Interviewer: The target is dihydrofolate reductase from Candidatus Baumannia cicadellinicola.

Its sequence is: MIISLIAAMTVDRIIGIKNTMPWHLYDDLIWFKKHTNNKPVIMGRKTFDAIKKPLSGRLNIVLSRNFIPSRDQDIIWVDNPIKALIAAGNVTEVMVIGGAQIYNIFILQAHRLYLTHIDINIKGDTWFPHYHTNQWRVTFRKYHNDQEKNLPRYYFEILERMTNS

The starting minibinder is: SPYAGLTDEDKILKMQNDLAFLQRALRTIQERRGQLGNPDIRKAVKQIKAVFREESKKLAKAIDEFGNNSPEVKEIRKKLKEKQEAFLKE

Designer: Every structure and every effect of an edit here comes from computational prediction, not from measurement.

Interviewer: The first mutant changes the binder's lysine 14 to leucine, phenylalanine 21 to glutamate and glutamate 31 to leucine. What happens?

Designer: All three sit in helix 1. Lys14 lies against the target's Phe67 and Trp77, Phe21 against its Val78, Lys83, Ile86 and Ala87, and Glu31 just grazes its Asn90. The combination is predicted to be harmful, and the binder has no reliable placement. Putting a charge into the largely nonpolar patch around Phe21 is a plausible cause, though any of the edits could contribute.

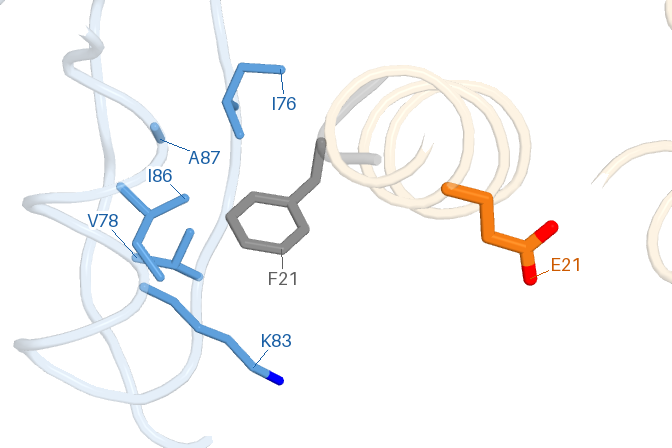
Phenylalanine 21 to glutamate, overlaid on the earlier pose, with the old side chain gray, the new one orange and target residues Ile76, Val78, Lys83, Ile86 and Ala87 blue. Here and below, any dashes link polar atoms that lie close in one sampled model; the description keeps to bonds found in a majority of the models.

Interviewer: What about leucine 13 to glutamine, lysine 14 to leucine and arginine 24 to tyrosine?

Designer: On the same helix, Leu13 meets the target's Phe67, Pro69 and Arg71, Lys14 its Phe67 and Trp77, and Arg24 its Leu59 and Ile76. These edits are also predicted to be harmful, leaving the binding position uncertain. Polar glutamine may cover the target's Phe67 and Pro69 less well than leucine, but its effect can't be separated from the others.

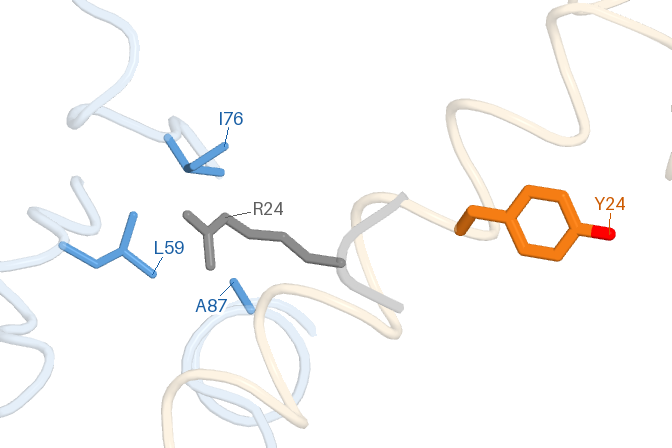
Arginine 24 to tyrosine, overlaid on the earlier pose beside the target's Leu59, Ile76 and Ala87.

Interviewer: And alanine 25 to valine, alone?

Designer: Ala25, in helix 1, only brushes the target's Ile86. The edit comes out as harmful in the prediction, with no convincing arrangement of the complex. Valine branches close to the backbone and suits a helix less well than alanine, so it may strain the helix or crowd the interface.

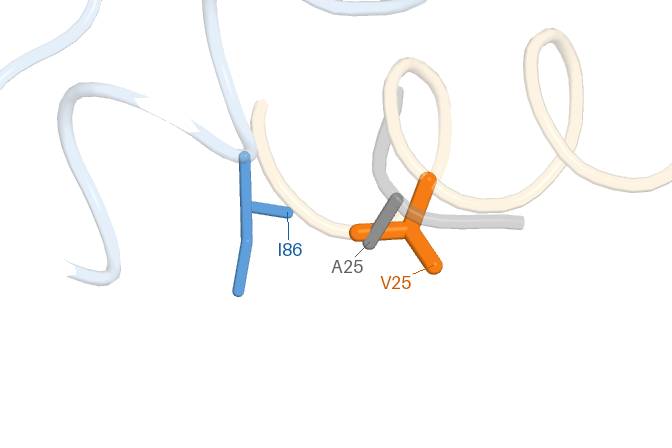
Alanine 25 to valine, with the target's Ile86.

Interviewer: How does leucine 6 to alanine fare?

Designer: Leu6 sits in the loop before helix 1 and rests on the target's Phe67. Shortening it is predicted to be harmful, and the binder no longer settles into a clear position. Alanine's methyl group is probably too short to cover that aromatic ring.

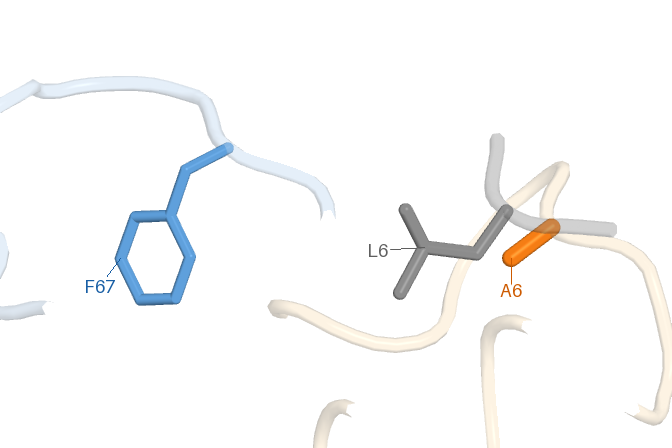
Leucine 6 to alanine, with the target's Phe67.

Interviewer: Next come leucine 13 to valine, lysine 14 to alanine and phenylalanine 21 to methionine. What do they do?

Designer: Leu13 and Lys14 share the target's Phe67, Lys14 also reaches its Trp77, and Phe21 occupies the patch around its Val78 and Ile86. The predicted effect is harmful, with no dependable pose. Each replacement is nonpolar but smaller or slimmer, which suggests that greasiness is not enough without the right reach and shape.

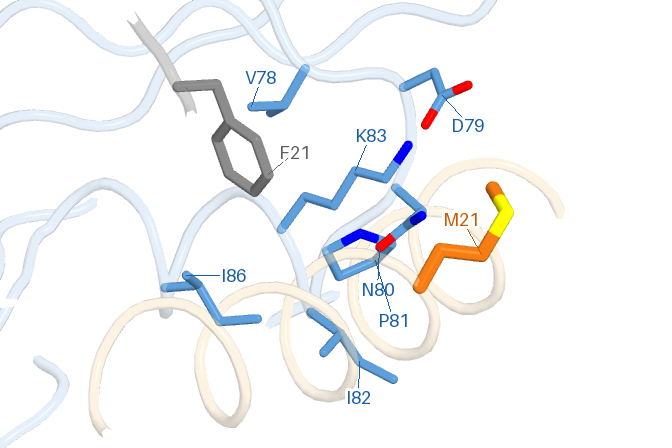
Phenylalanine 21 to methionine, overlaid on the earlier pose, with target residues including Val78, Ile82, Lys83 and Ile86.

Interviewer: What of aspartate 10 to asparagine, leucine 13 to isoleucine and arginine 24 to serine?

Designer: Asp10, early in helix 1, touches the target's Pro69. Leu13 lies on its Phe67, Pro69 and Arg71, and Arg24 on its Leu59 and Ile76. Together the edits are predicted to be harmful, and the new contacts can't be read with confidence. Arginine's long carbon stem can lie against nonpolar groups that serine cannot reach, although the two subtler edits may matter too.

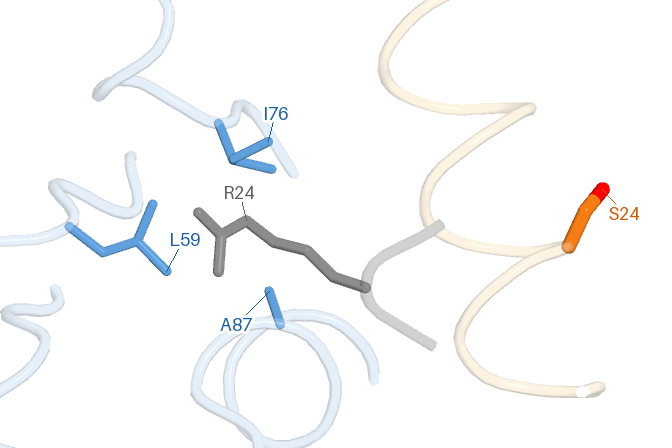
Arginine 24 to serine, overlaid on the earlier pose near the target's Leu59, Ile76 and Ala87.

Interviewer: And leucine 6 to tyrosine, leucine 13 to alanine and phenylalanine 21 to asparagine?

Designer: Both leucines contact the target's Phe67, while Phe21 covers its Val78, Lys83, Ile86 and Ala87. This set is predicted to be harmful, so the starting design remains the incumbent. No trustworthy pose emerges, perhaps because positions 13 and 21 lose nonpolar bulk at once.

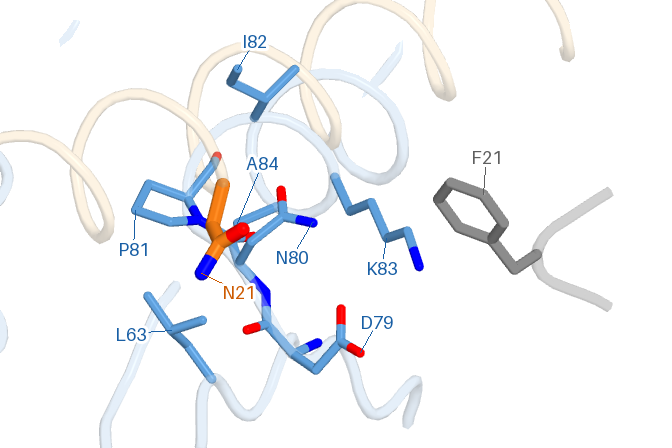
Phenylalanine 21 to asparagine, overlaid on the earlier pose, with target residues including Leu63, Ile82, Lys83 and Ala84.

Interviewer: What does lysine 43 to glutamate do?

Designer: Lys43 is in helix 2 and has no consistent contact with the target. The charge reversal is predicted to be helpful, and this mutant becomes the incumbent. Glu43 has no lasting contact either, but elsewhere the binder's Arg32 gains a hydrogen bond to the backbone of the target's Gly89. The binder's Gln47 and Ile48 now meet the target's Ile82 and Ile86 respectively, while its Leu13 leaves the target's Pro69. The effect seems indirect, and the contacts don't explain how it arises.

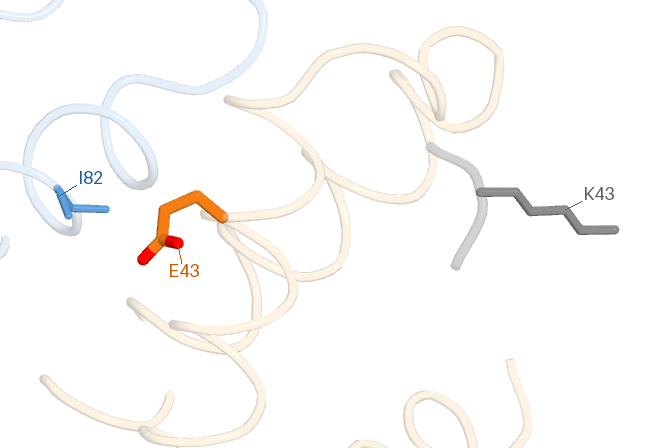
Lysine 43 to glutamate, with the old binder overlaid on the new pose and the target's Ile82 drawn.

Interviewer: With Glu43 kept, what about arginine 32 to leucine, glutamate 65 to aspartate and lysine 78 to arginine?

Designer: Arg32, in helix 1, makes that hydrogen bond and leans on the target's Asn90. The binder's Glu65 in helix 2 and Lys78 in helix 3 have no regular partner on the target. This mutant is predicted to be very helpful, and all three edits pass into the incumbent.

Leu32 stays against the target's Asn90 without the hydrogen bond, and the other two positions still make no stable contact. The binder's Val51 moves from the target's Lys83 to its Ile86, the binder's Glu55 comes against that Lys83, and Leu6 loosens from the target's Phe67. Helix 2 may be better seated, but no single edit can take the credit.

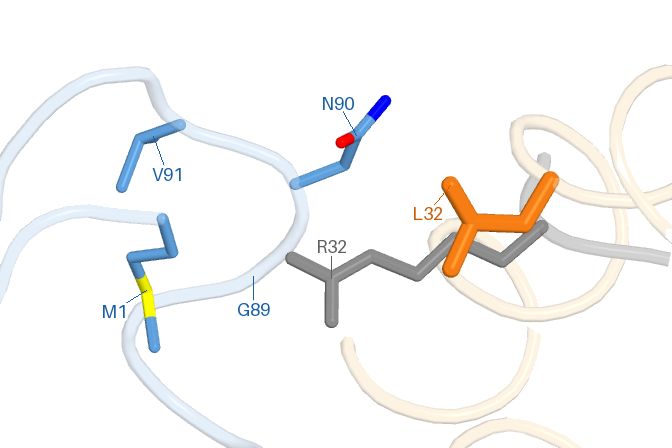
Arginine 32 to leucine, with the target's Met1, Gly89, Asn90 and Val91.

Interviewer: How about leucine 13 to phenylalanine, lysine 14 to tyrosine and arginine 24 to tyrosine?

Designer: In the incumbent, Leu13 touches the target's Phe67 and Arg71, and Lys14 its Phe67 and Trp77. Arg24 lies against its Leu59 and Ala87 and hydrogen-bonds to the Ala87 backbone. The prediction is that these edits are very harmful, with no credible placement of the binder. Three rigid rings may not fit where more flexible chains do, and tyrosine may fail to replace arginine's hydrogen bond.

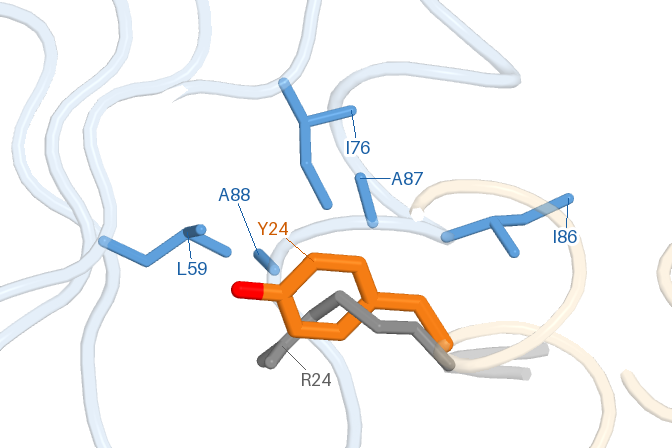
Arginine 24 to tyrosine, overlaid on the earlier pose among the target's Leu59, Ile76, Ile86, Ala87 and Ala88.

Interviewer: What follows from glycine 37 to glutamate, isoleucine 48 to threonine and serine 56 to leucine?

Designer: Ile48, in helix 2, rests on the target's Ile86. Neither Gly37, in a loop, nor Ser56, in helix 2, keeps contact with the target. The trio is predicted to be very harmful. None of the new residues holds onto the target, the binder's Val51 also loses Ile86, and its Glu31 and Leu32 leave the target's Asn90. Smaller, more polar threonine probably covers Ile86 poorly, though replacing a loop glycine could also disturb the arrangement of the helices.

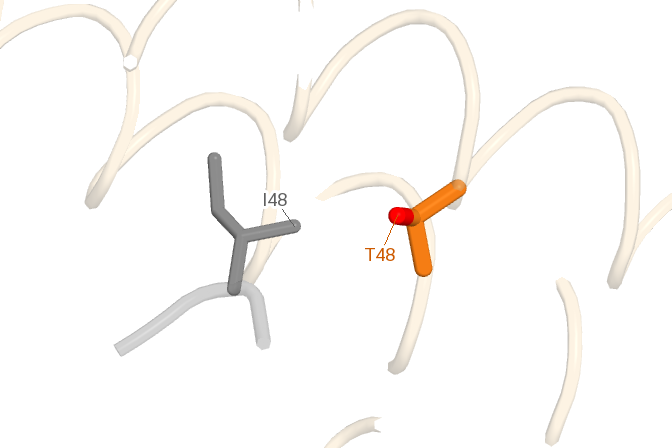
Isoleucine 48 to threonine, with the old binder overlaid on the new pose and no target residue near enough to draw.

Interviewer: And isoleucine 48 to tryptophan by itself?

Designer: That replaces the same partner of the target's Ile86, and it too is predicted to be very harmful. The binder shifts, and Trp48 finds no stable contact. The binder's Glu9 loses its salt bridge to the target's Arg71, and Leu32 parts from the target's Asn90. Taken with threonine, this suggests that the site suits a medium-sized nonpolar side chain.

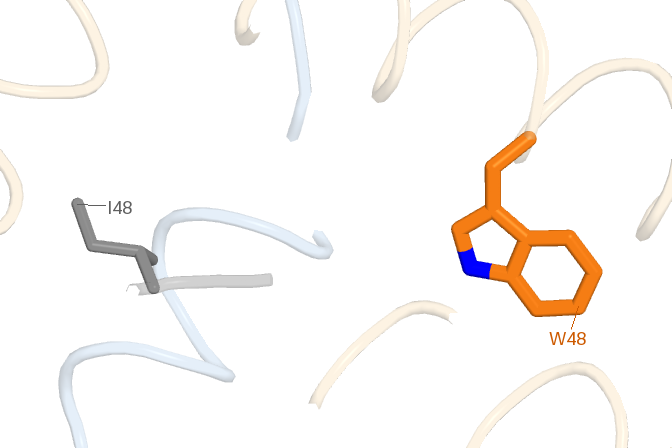
Isoleucine 48 to tryptophan, with the old binder overlaid on the new pose and no target residue within drawing range.

Interviewer: What about alanine 20 to valine?

Designer: Ala20, in helix 1, is in marginal contact with the target's Ile76. The edit is predicted to be harmless but brings no clear gain, so the incumbent stays. Val20 still only skims Ile76, while the binder's Glu31 trades packing for a hydrogen bond with the target's Asn90. There seems to be room for the extra bulk, with little for it to grip.

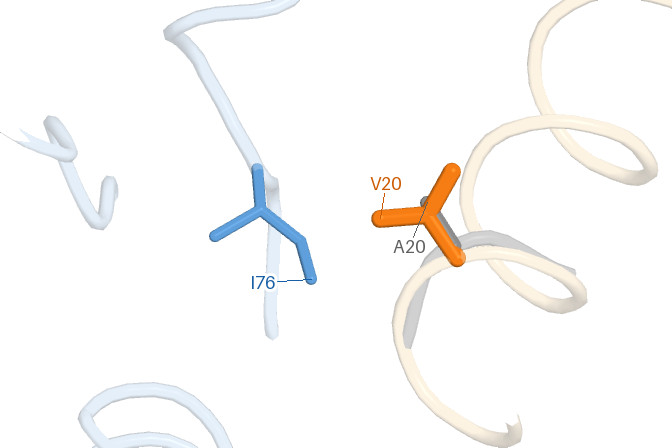
Alanine 20 to valine, with the target's Ile76.

Interviewer: How does phenylalanine 21 to histidine turn out?

Designer: Phe21 still sits among the target's Val78, Lys83, Ile86 and Ala87. On its own, this edit is predicted to be very harmful, and the complex has no well-defined arrangement. Histidine keeps a ring but is smaller and more polar, so the patch probably needs a large hydrophobic face. That fits the mutants carrying glutamate, methionine and asparagine here, although they had other edits too.

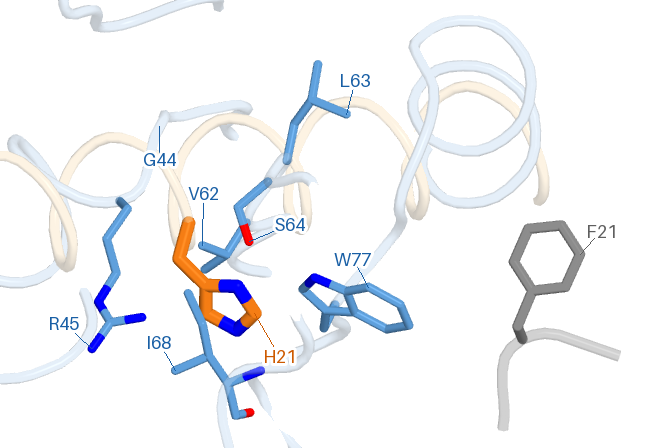
Phenylalanine 21 to histidine, overlaid on the earlier pose, with target residues including Arg45, Val62, Leu63, Ile68 and Trp77.

Interviewer: And leucine 6 to tyrosine, alone?

Designer: In the incumbent, this loop leucine only grazes the target's Phe67. Tyrosine is predicted to be harmless, leaving things about level, and is not carried forward. It lies against Phe67 and hydrogen-bonds to its backbone, and the binder's Glu31 gains a hydrogen bond to the target's Asn90, so added contacts need not improve a design. The earlier mutant containing Tyr6 may have suffered from its other edits, though it was built on a different incumbent.

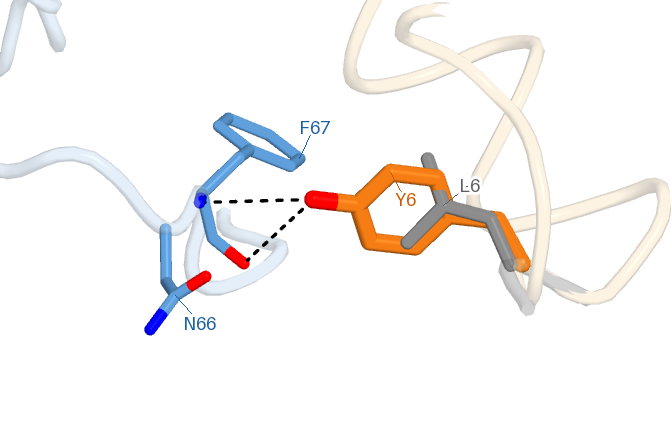
Leucine 6 to tyrosine, with the target's Asn66 and Phe67.

Interviewer: Which design comes out best overall?

Designer: The one carrying arginine 32 to leucine, lysine 43 to glutamate, glutamate 65 to aspartate and lysine 78 to arginine. It is predicted to be far better than the start, with a confidently modelled interface.

Its sequence is: SPYAGLTDEDKILKMQNDLAFLQRALRTIQELRGQLGNPDIREAVKQIKAVFREESKKLAKAIDDFGNNSPEVKEIRRKLKEKQEAFLKE

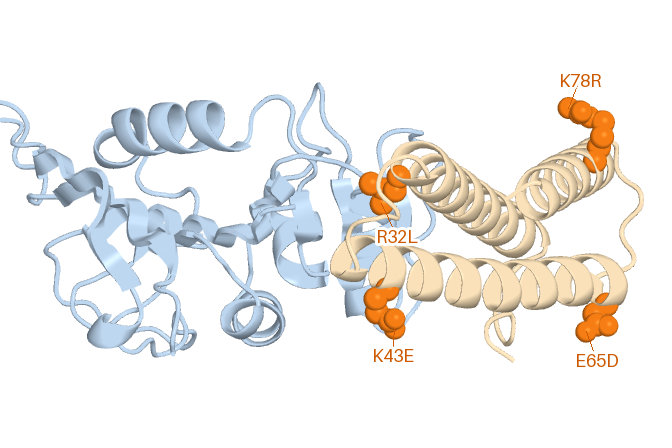
The whole final complex, with the target pale blue, the binder pale orange and the side chains that differ from the start as orange spheres.

Interviewer: So what does this target want from a binder?

Designer: The predictions favor keeping the contact face of helix 1, most clearly the large hydrophobic ring of Phe21 against the target's Val78, Lys83, Ile86 and Ala87. The carbon chains of Leu13 and Lys14 cover the target's Phe67, and the long Arg24 reaches its Leu59 and the Ala87 backbone, though these three change only in combinations. Asn17 hydrogen-bonds to the backbone of the target's Trp77, Glu9 pairs with its Arg71 and Asp10 touches its Pro69, but no mutant isolates their worth. Further along, Glu31 and Leu32 rest on the target's Asn90.

On helix 2, the favored design puts the moderately sized nonpolar Ile48 and Val51 against the target's Ile86, with acidic Glu55 forming a salt bridge to its Lys83. Glutamate is also favored at binder position 43, despite lacking a consistent contact.

The predictions disfavor smaller or polar side chains at binder position 21, tryptophan and probably threonine at 48, and aromatic rings at 13, 14 and 24 together. In the starting design, they also count against valine at 25 and alanine at 6. Valine at 20 and tyrosine at 6 are each tolerated in the best design, with no expected gain in binding.